# Mutations at a three-stranded binding face: a minibinder against UPF0235 protein GAH_00692

## The starting design

The target is UPF0235 protein GAH_00692 from Geoglobus, and the sequence shown may be one domain of it. The binder is a minibinder of 93 residues.

Target sequence: MGARVRVHVTPKSKRSEVAGYDEWKKAIIVRVRAPPEGGKANREVEQLLSEFFGTSVEIVSGHRSRDKVVEIKGMSEEEVYAWVKGV

Starting binder sequence: GETFELRFLMVKDKLRVGVFKRSKNGYIVIAAIRIDVSNLSEEQKEVLKEFDKLKSFQIKSDKFKPGQKEDKIEIVLEAMIKFLEENKKEESQ

Predicted structure:
């Protein structure tokens, strides 16, 4: 299906943006504008990452947590990290 | 205009091209696409790999806005053309 990778989300941010890769968390760091409740932050994370990677991204665990796992269709884990770390 | 970053990644026969706006602490996505380049010659693929080694290229525009989905292929193509022109591709090879 696709690579499953960890994401750390900061909600209620001024901008919807990818901050990079955190070597200690082994996670992609993202900031979203939406508040954490009501599912809006999750939808924003999926949209932001789908645009960033140019493919479908879905949250597969951690829906109620800042620390999530997403599935990125059409990419291997190696491809995902190469793309993110190139920033 | 504003400054944007153009990024390339080639893995096997898939070329990813992204246009991002750098913020103070991250990147805002303008457009990113994946292009299947399996039909290109080996020479053409080697040219694309040379651009993959460039981490960023700054372009200025007032047309690249977040959320322009219907224009993202056009945005990427414009960015790539500007990148190639600014890297002196018109010089003999």
């Amino acid at each position: 299906m696709g690579a499953r990778v960890r994401v750390h989300v900061t909600p209620k941010s001024k901008r919807s943006e990818v901050a990079g890769y955190d070597e200690w968390k082994k996670a992609i760091i993202v900031r979203v504008r939406a508040p954490p409740e009501g599912g809006k932050a999750n939808r924003e994370v999926e949209q932001l990452l789908s645009e960033f990677f140019g493919t479908s991204v879905e949250i597969v665990s951690g829906h109620r947590s800042r620390d999530k796992v997403v599935e990125i269709k059409g990419m291997s884990e190696e491809e995902v990290y190469a793309w993110v770390k190139g920033v | 205009g504003e400054t944007f970053e153009l990024r390339f990644l080639m893995v096997k026969d898939k070329l990813r091209v992204g246009v991002f706006k750098r913020s103070k602490n991250g990147y805002i996505v303008i457009a990113a696409i994946r292009i299947d380049v399996s039909n290109l010659s080996e020479e053409q693929k080697e040219v694309l790999k040379e651009f993959d080694k460039l981490k960023s290229f700054q372009i200025k525009s007032d047309k690249f806005k977040p959320g322009q989905k219907e224009d993202k292929i056009e945005i990427v193509l414009e960015a790539m053309i500007k990148f190639l022109e600014e890297n002196k591709k018109e010089e003999s090879q």

Three binder strands carry the interface. On strand 1, the side chain of binder Arg7 hydrogen-bonds to the backbone of target Trp83 and packs against Trp83, Gly86 and Val87. Binder Leu9 covers target Ala82 and Trp83, and binder Val11 rests on target Glu79. On strand 2, binder Arg16 bonds to the backbone of target Phe53 and lies against Met75 and Trp83. Binder Phe20 packs on target Phe52 and Trp83, while binder Ser23 hydrogen-bonds to target Glu17.

Past a loop where the backbone of binder Asn25 bonds to target Arg31, strand 3 begins. There binder Tyr27 pairs backbone to backbone with target Val18 and packs on Val87, binder Val29 sits on target Glu51 and Phe52, and the side chain of binder Arg34 bonds to the backbone of target Gly74.

The structures and binding effects described here are all computed estimates, not measurements, and would need experimental confirmation. Each mutant is built from the running best, the strongest design so far, which at first is the starting design.

## L9I and G26A

This mutant changes strand 1 and the start of strand 3, and it is predicted to diminish binding, so the running best stays as it is. Binder Leu9 packs on target Ala82 and Trp83; binder Gly26 lies close to target Glu17, Val18, Ala19 and Arg31. With Ile9 and Ala26, the model no longer settles on a trustworthy placement. Isoleucine matches leucine in size but branches nearer the backbone, which may suit the Trp83 surface less well. The two mutations are not separated.

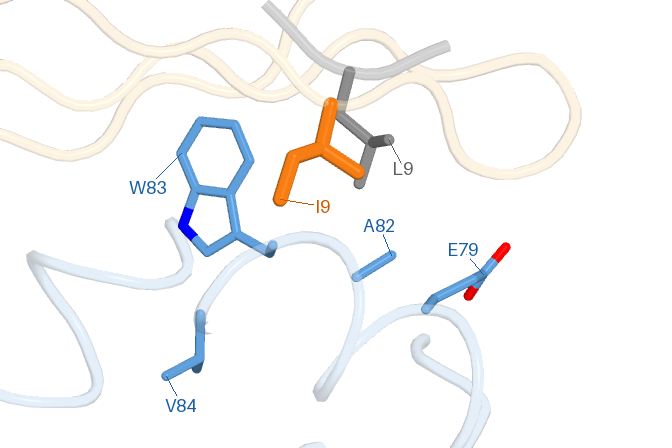
Close-up of L9I, with the variant laid onto the earlier design's pose: old side chain gray, new one orange, and target Glu79, Ala82, Trp83 and Val84 blue. Only one of the repeated predictions is pictured each time, with dashes for its possible hydrogen bonds; the text follows the consensus of the predictions, so the two can differ.

## R16A and V29N

Mutating strand 2 and strand 3 together is expected to reduce affinity, and neither mutation is kept. Binder Arg16 bonds to the backbone of target Phe53 and packs on Met75 and Trp83, while binder Val29 packs on target Glu51 and Phe52. The mutant has no reliably modelled interface. A likely reason is that alanine is too short to replace arginine's contacts, though asparagine's polarity beside Phe52 may matter too.

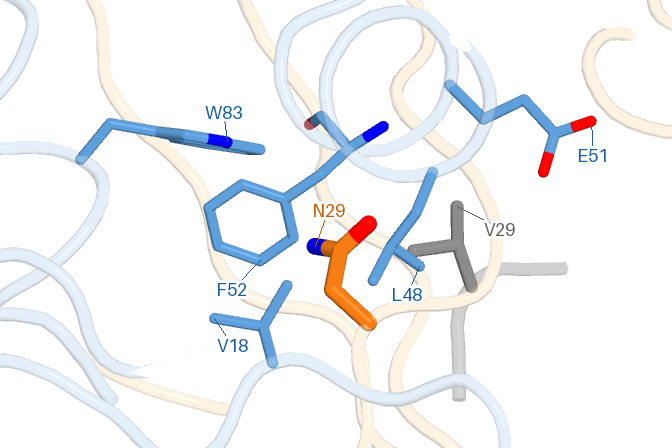
Close-up of V29N, with the variant laid onto the earlier design's pose, near target Val18, Leu48, Glu51, Phe52 and Trp83.

## F20E and A32G

For this pair, predicted binding is about level with the running best, which is retained. Binder Phe20, on strand 2, packs on target Phe52 and Trp83; Glu20 keeps only the Phe52 contact. On strand 3, binder Ala32 merely skirts target Glu51, Phe52 and Gly54, whereas Gly32 forms a backbone-to-backbone hydrogen bond with Glu51. Binder Val29 also gains contact with target Leu48. Perhaps these gains offset the lost aromatic contact with Trp83.

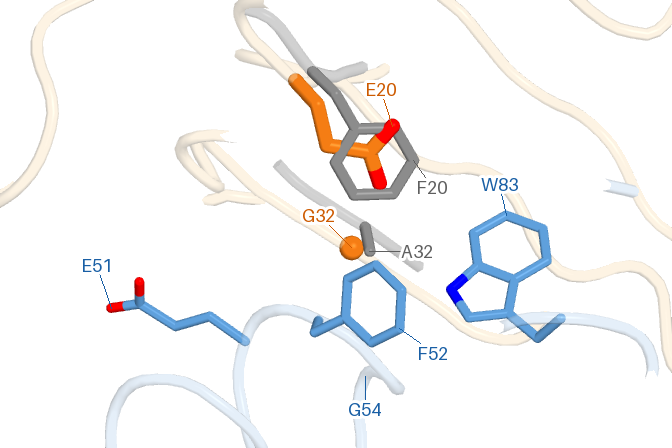
Close-up of F20E and A32G beside target Glu51, Phe52, Gly54 and Trp83.

## L9A

Alone, this strand 1 mutation is predicted to diminish binding, and Leu9 remains. Binder Leu9 packs on target Ala82 and Trp83; with Ala9 the complex is no longer confidently placed. Because nothing else changes, the loss can be assigned to this position. Alanine is nonpolar like leucine but much smaller, so it probably leaves the broad face of Trp83 poorly covered.

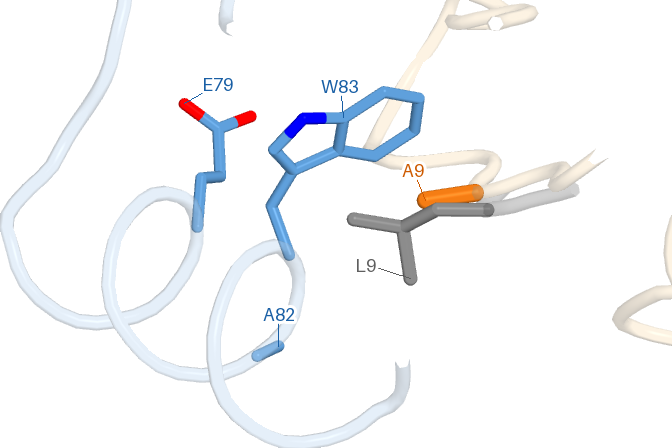
Close-up of L9A, with target Glu79, Ala82 and Trp83 drawn.

## K69Q

This loop mutation is expected to leave affinity essentially unchanged, and it is not carried forward. Neither binder Lys69 nor its replacement Gln69 makes a lasting contact with the target. Elsewhere, binder Arg7 picks up a side-chain hydrogen bond to the backbone of target Ala82. Removing a positive charge this far from the interface plausibly matters little.

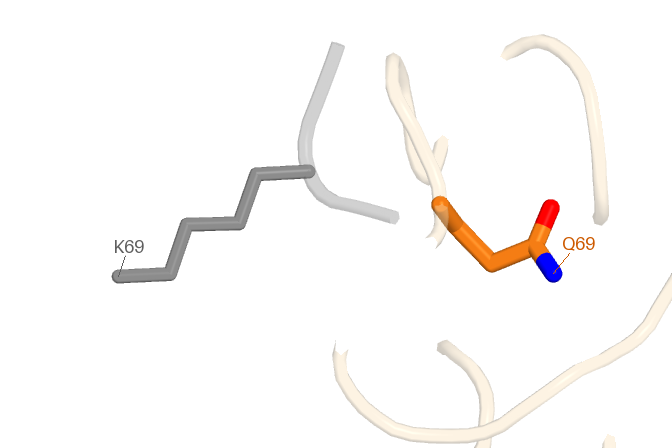
Close-up of K69Q, with the old binder laid onto the new pose and no target residue close enough to be drawn.

## I28Y and A32K

Two strand 3 mutations together are predicted to diminish binding, leaving the running best in place. Binder Ile28 lies near target Arg15, Ser16 and Glu17, and binder Ala32 near Glu51, Phe52 and Gly54, both through light contacts. The model finds no dependable arrangement for Tyr28 and Lys32. Both are larger than the residues they replace, so crowding is a reasonable inference, but the pair does not show which one matters.

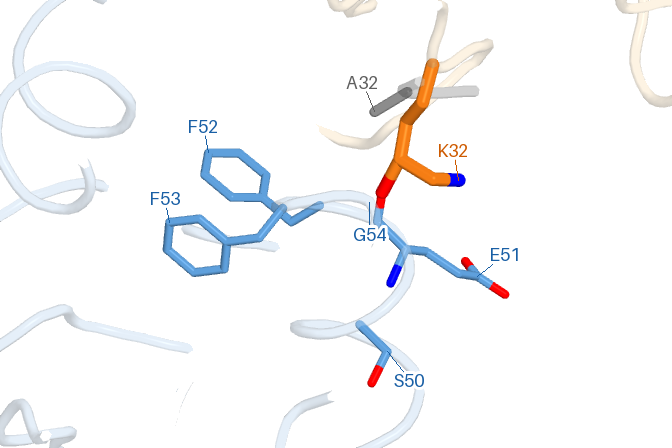
Close-up of A32K near target Ser50, Glu51, Phe52, Phe53 and Gly54.

## L9K and N25R

Placing a basic residue on strand 1 and another in the loop is expected to reduce affinity, and both are dropped. Binder Leu9 packs on target Ala82 and Trp83; the backbone of binder Asn25 bonds to target Arg31. Neither contact can be traced in the mutant, whose pose is uncertain. Lys9 puts a charge where a nonpolar side chain packed, and Arg25 brings like charge towards Arg31; either could contribute.

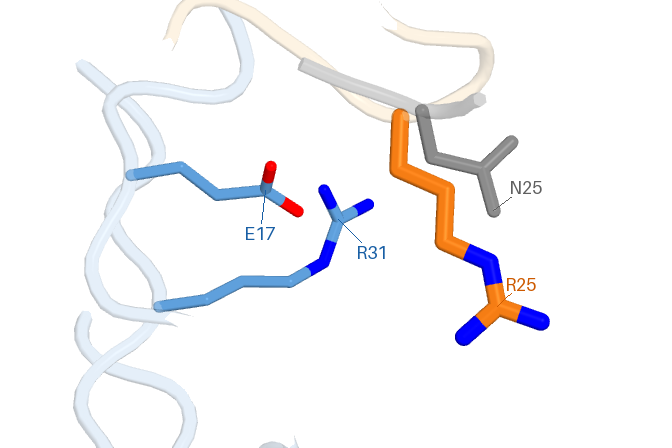
Close-up of N25R, with target Glu17 and Arg31 drawn.

## S23Y

At the end of strand 2, this single mutation is predicted to make little difference to binding, so Ser23 stays. The binder's serine hydrogen-bonds to target Glu17; Tyr23 gives that up and packs on target Arg15. Binder Arg22 gains a side-chain bond to the backbone of Val87, and binder Tyr27 adds packing on Val18 and Phe52. The aromatic ring's contact with Arg15 may help to balance the lost polar one.

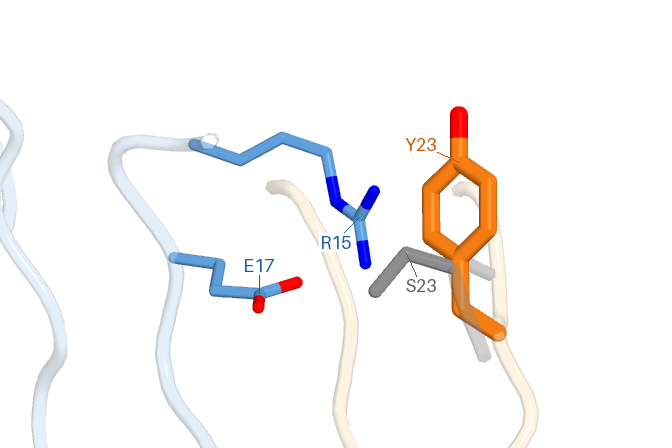
Close-up of S23Y beside target Arg15 and Glu17.

## V29P

This strand 3 mutation is predicted to boost binding by a large margin, and Pro29 enters the running best. Binder Val29 packs on target Glu51 and Phe52; Pro29 keeps both contacts and adds Leu48. Proline's compact nonpolar ring plausibly suits this patch, and since it is the only mutation, the gain belongs to it. One added contact seems a thin explanation for so large an effect, however.

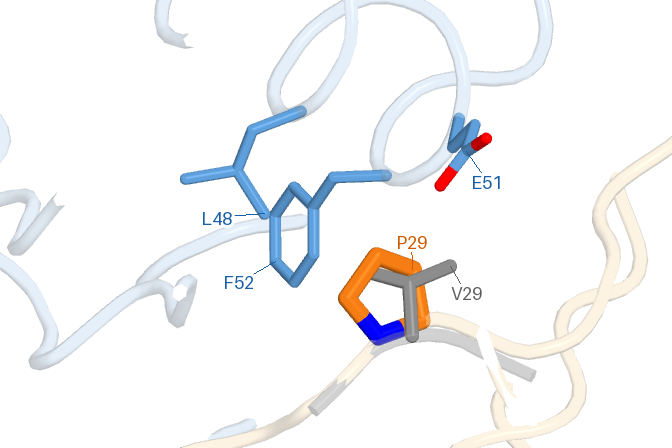
Close-up of V29P, packed among target Leu48, Glu51 and Phe52.

## G26K and I28N

Made in the running best with Pro29, this strand 3 pair is expected to reduce affinity severely, and it is set aside. Binder Gly26 lies close to target Glu17, Val18 and Ala19, and binder Ile28 skims Arg15, Ser16 and Glu17. The mutant yields no believable interface. Lysine's bulk where glycine had no side chain is one plausible cause; the exchange of nonpolar isoleucine for polar asparagine is another.

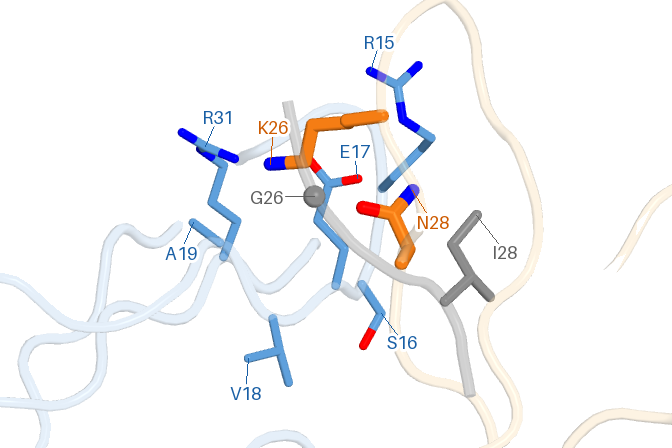
Close-up of G26K and I28N, with the variant laid onto the earlier design's pose, near target Arg15, Ser16, Glu17, Val18, Ala19 and Arg31.

## N25V and R34L

A large drop in binding is predicted for this combination of loop and strand 3 mutations, and the running best stands. The backbone of binder Asn25 bonds to target Arg31. Binder Arg34 now only grazes target Gly54, Thr55, Lys73 and Gly74. With Val25 and Leu34, no contacts can be assigned with confidence. Nonpolar valine may be a poor neighbor for charged Arg31, but the share due to each mutation is unknown.

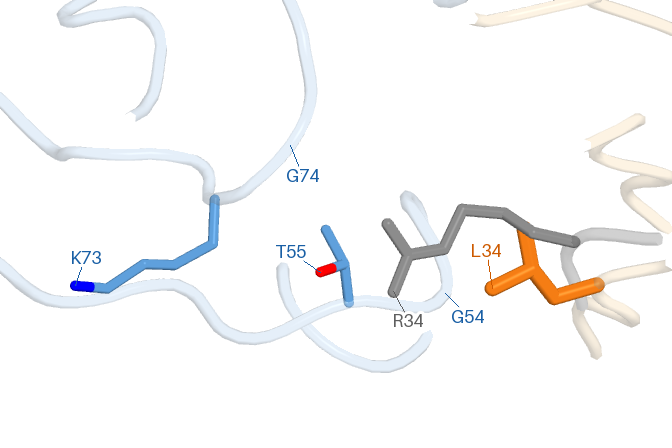
Close-up of R34L, with target Gly54, Thr55, Lys73 and Gly74 drawn.

## K72R

On helix 2, this mutation is expected to have almost no effect on affinity, and Lys72 is kept. The binder's lysine passes near target Glu51 without a firm contact, and Arg72 has no lasting one. Both side chains are long and positively charged, which fits the flat result.

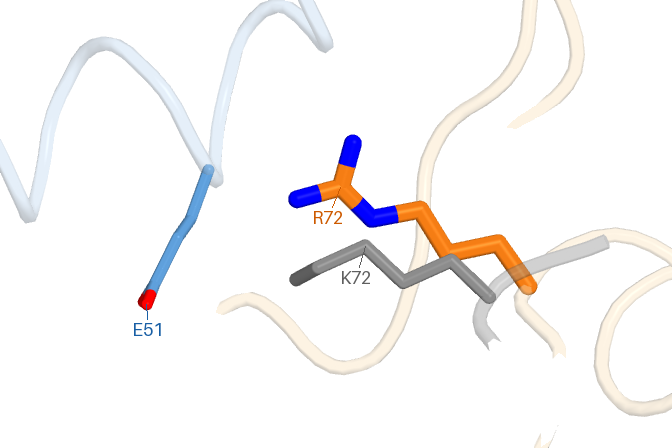
Close-up of K72R, with target Glu51 drawn.

## R16E and R34N

Replacing two arginines, on strands 2 and 3, is predicted to diminish binding greatly; both arginines remain in the running best. Binder Arg16 bonds to the backbone of target Phe53 and packs on Met75 and Trp83, while binder Arg34 has only loose contacts around Gly54 and Gly74. The mutant cannot be placed with confidence. Glu16 is shorter and reverses the charge, so it probably cannot take over arginine's role, though Asn34 may share the blame.

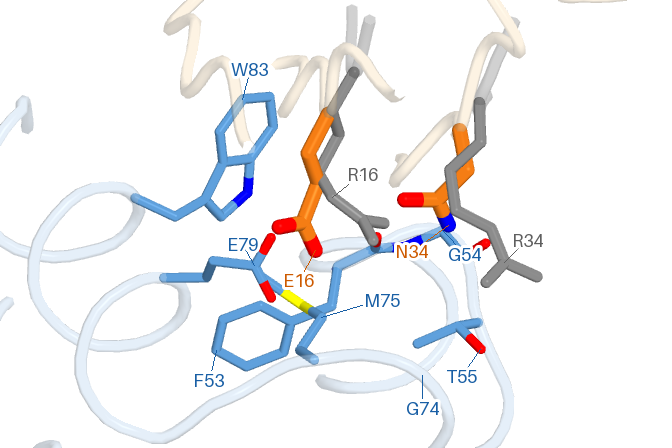
Close-up of R16E and R34N, with the variant laid onto the earlier design's pose, near target Phe53, Gly54, Thr55, Gly74, Met75, Glu79 and Trp83.

## G18L

This lone strand 2 mutation is expected to reduce affinity sharply, and Gly18 is retained. The binder's glycine comes near target Trp83 without really packing on it. With Leu18, the predicted placement becomes unreliable. A bulky side chain where there was none probably crowds the approach to Trp83.

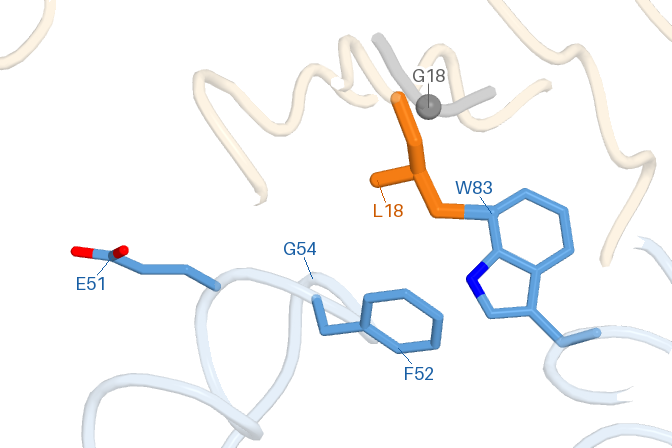
Close-up of G18L near target Glu51, Phe52, Gly54 and Trp83.

## S23T and Y27L

This pair, from strands 2 and 3, is predicted to boost binding, and both mutations join Pro29 in the running best. Thr23 preserves the hydrogen bond to target Glu17. Leu27 preserves both the backbone pairing with target Val18 and the packing on Val87. Binder Arg7 gains a side-chain bond to the backbone of Lys85, and binder Arg22 one to that of Gly86. Binder Asn25 exchanges its backbone bond to Arg31 for packing. The additional arginine bonds may account for the gain, but the two mutations cannot be credited separately.

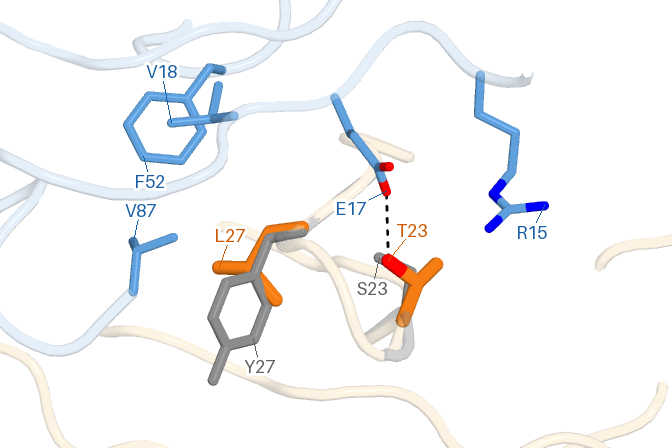
Close-up of Y27L and S23T beside target Arg15, Glu17, Val18, Phe52 and Val87.

## L9M and R34V

Mutating strands 1 and 3 once more, this mutant is expected to enhance affinity, so Met9 and Val34 are carried forward. Binder Leu9 packs on target Glu79, Ala82 and Trp83, and Met9 meets the same three residues. Binder Arg34 has no lasting contact at this stage; Val34 comes lightly near Gly54. Methionine, long and nonpolar, plausibly keeps Trp83 covered, yet such similar contacts do not explain the improvement.

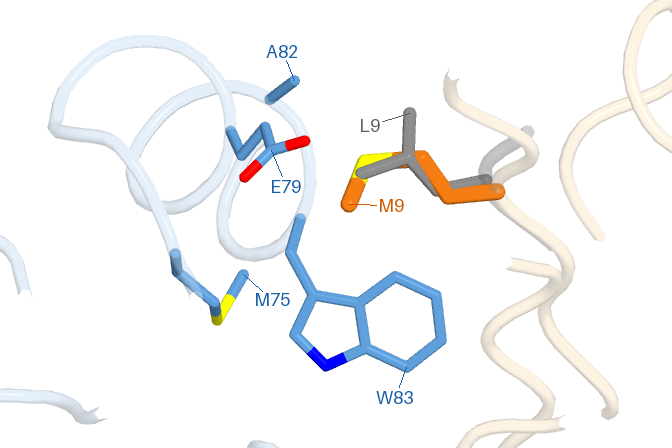
Close-up of L9M, with target Met75, Glu79, Ala82 and Trp83 drawn.

## K12D and F64L

These two loop mutations are predicted to diminish binding, and neither is adopted. Binder Lys12 and Phe64 make no lasting target contact, and nor do Asp12 and Leu64. The contacts therefore do not explain the loss, and the pair does not reveal which mutation causes it.

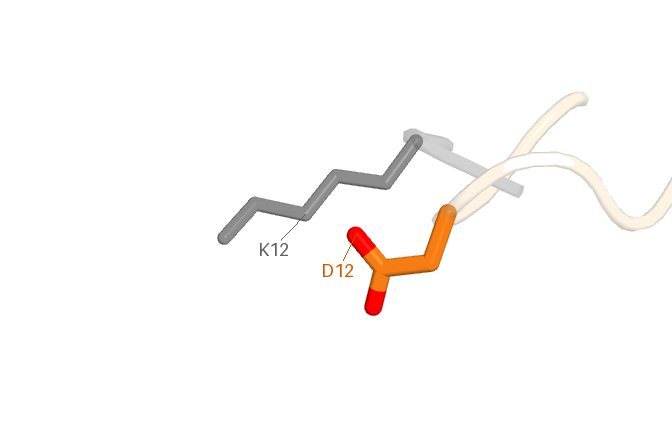
Close-up of K12D, with no target residue close enough to be drawn.

## R7M and V11S

Two strand 1 mutations together are expected to reduce affinity, and the running best is unchanged. The side chain of binder Arg7 bonds to the backbone of target Trp83, Lys85 and Gly86, and it packs on Trp83. Met7 has only packing, on Trp83, Gly86 and Val87. Binder Val11 packs on target Glu79, whereas Ser11 hydrogen-bonds to it. Binder Arg22 also loses its contacts with Gly86 and Val87. The likeliest inference is that methionine cannot replace arginine's polar bonds, but Ser11 may contribute.

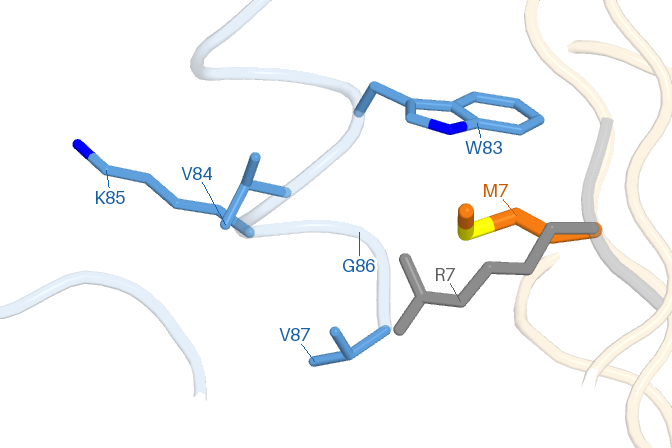
Close-up of R7M near target Trp83, Val84, Lys85, Gly86 and Val87.

## The final design

The overall best carries L9M, S23T, Y27L, V29P and R34V, and its binding is predicted to be far stronger than that of the starting design.

Final binder sequence: GETFELRFMMVKDKLRVGVFKRTKNGLIPIAAIVIDVSNLSEEQKEVLKEFDKLKSFQIKSDKFKPGQKEDKIEIVLEAMIKFLEENKKEESQ

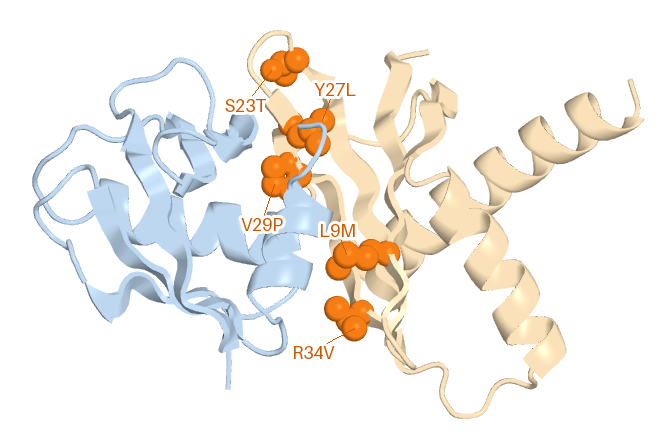
The whole final complex, with the target pale blue, the binder pale orange, and the side chains that differ from the start shown as orange spheres.

## What this target wants from a binder

The predictions favor a binder that covers target Trp83 with nonpolar side chains and reaches the nearby backbone with arginines. At position 9, a long nonpolar residue is favored: alanine alone is predicted to weaken binding, isoleucine and lysine appear in weaker pairs, and methionine appears in a stronger one. Arginine is favored at 7 and 16, where its side chain bonds to the target's backbone, although every replacement there was tested alongside another mutation.

Position 29 offers the clearest gain, with proline against target Leu48, Glu51 and Phe52. Asparagine there belongs to a weaker pair. Position 23 suits a small hydroxyl residue facing target Glu17, though tyrosine is tolerated. Leucine at 27 keeps the contacts with Val18 and Val87, but its benefit is not isolated from that of Thr23.

Bulk is best avoided at Gly18, where leucine alone is predicted to be very costly. Gly26 calls for similar caution, as do Asn25 and Ile28, but all their replacements were tested in pairs. Position 32 accepts glycine in a neutral pair, while lysine there is part of a weaker one. Position 34 gives no simple rule: valine sits in a stronger pair, leucine and asparagine in much weaker ones. Nor is Phe20 clearly essential, since glutamate there is part of a neutral pair.

Away from the interface, mild changes at 69 and 72 appear harmless. The loss with K12D and F64L is a reminder that lack of contact does not guarantee freedom to mutate.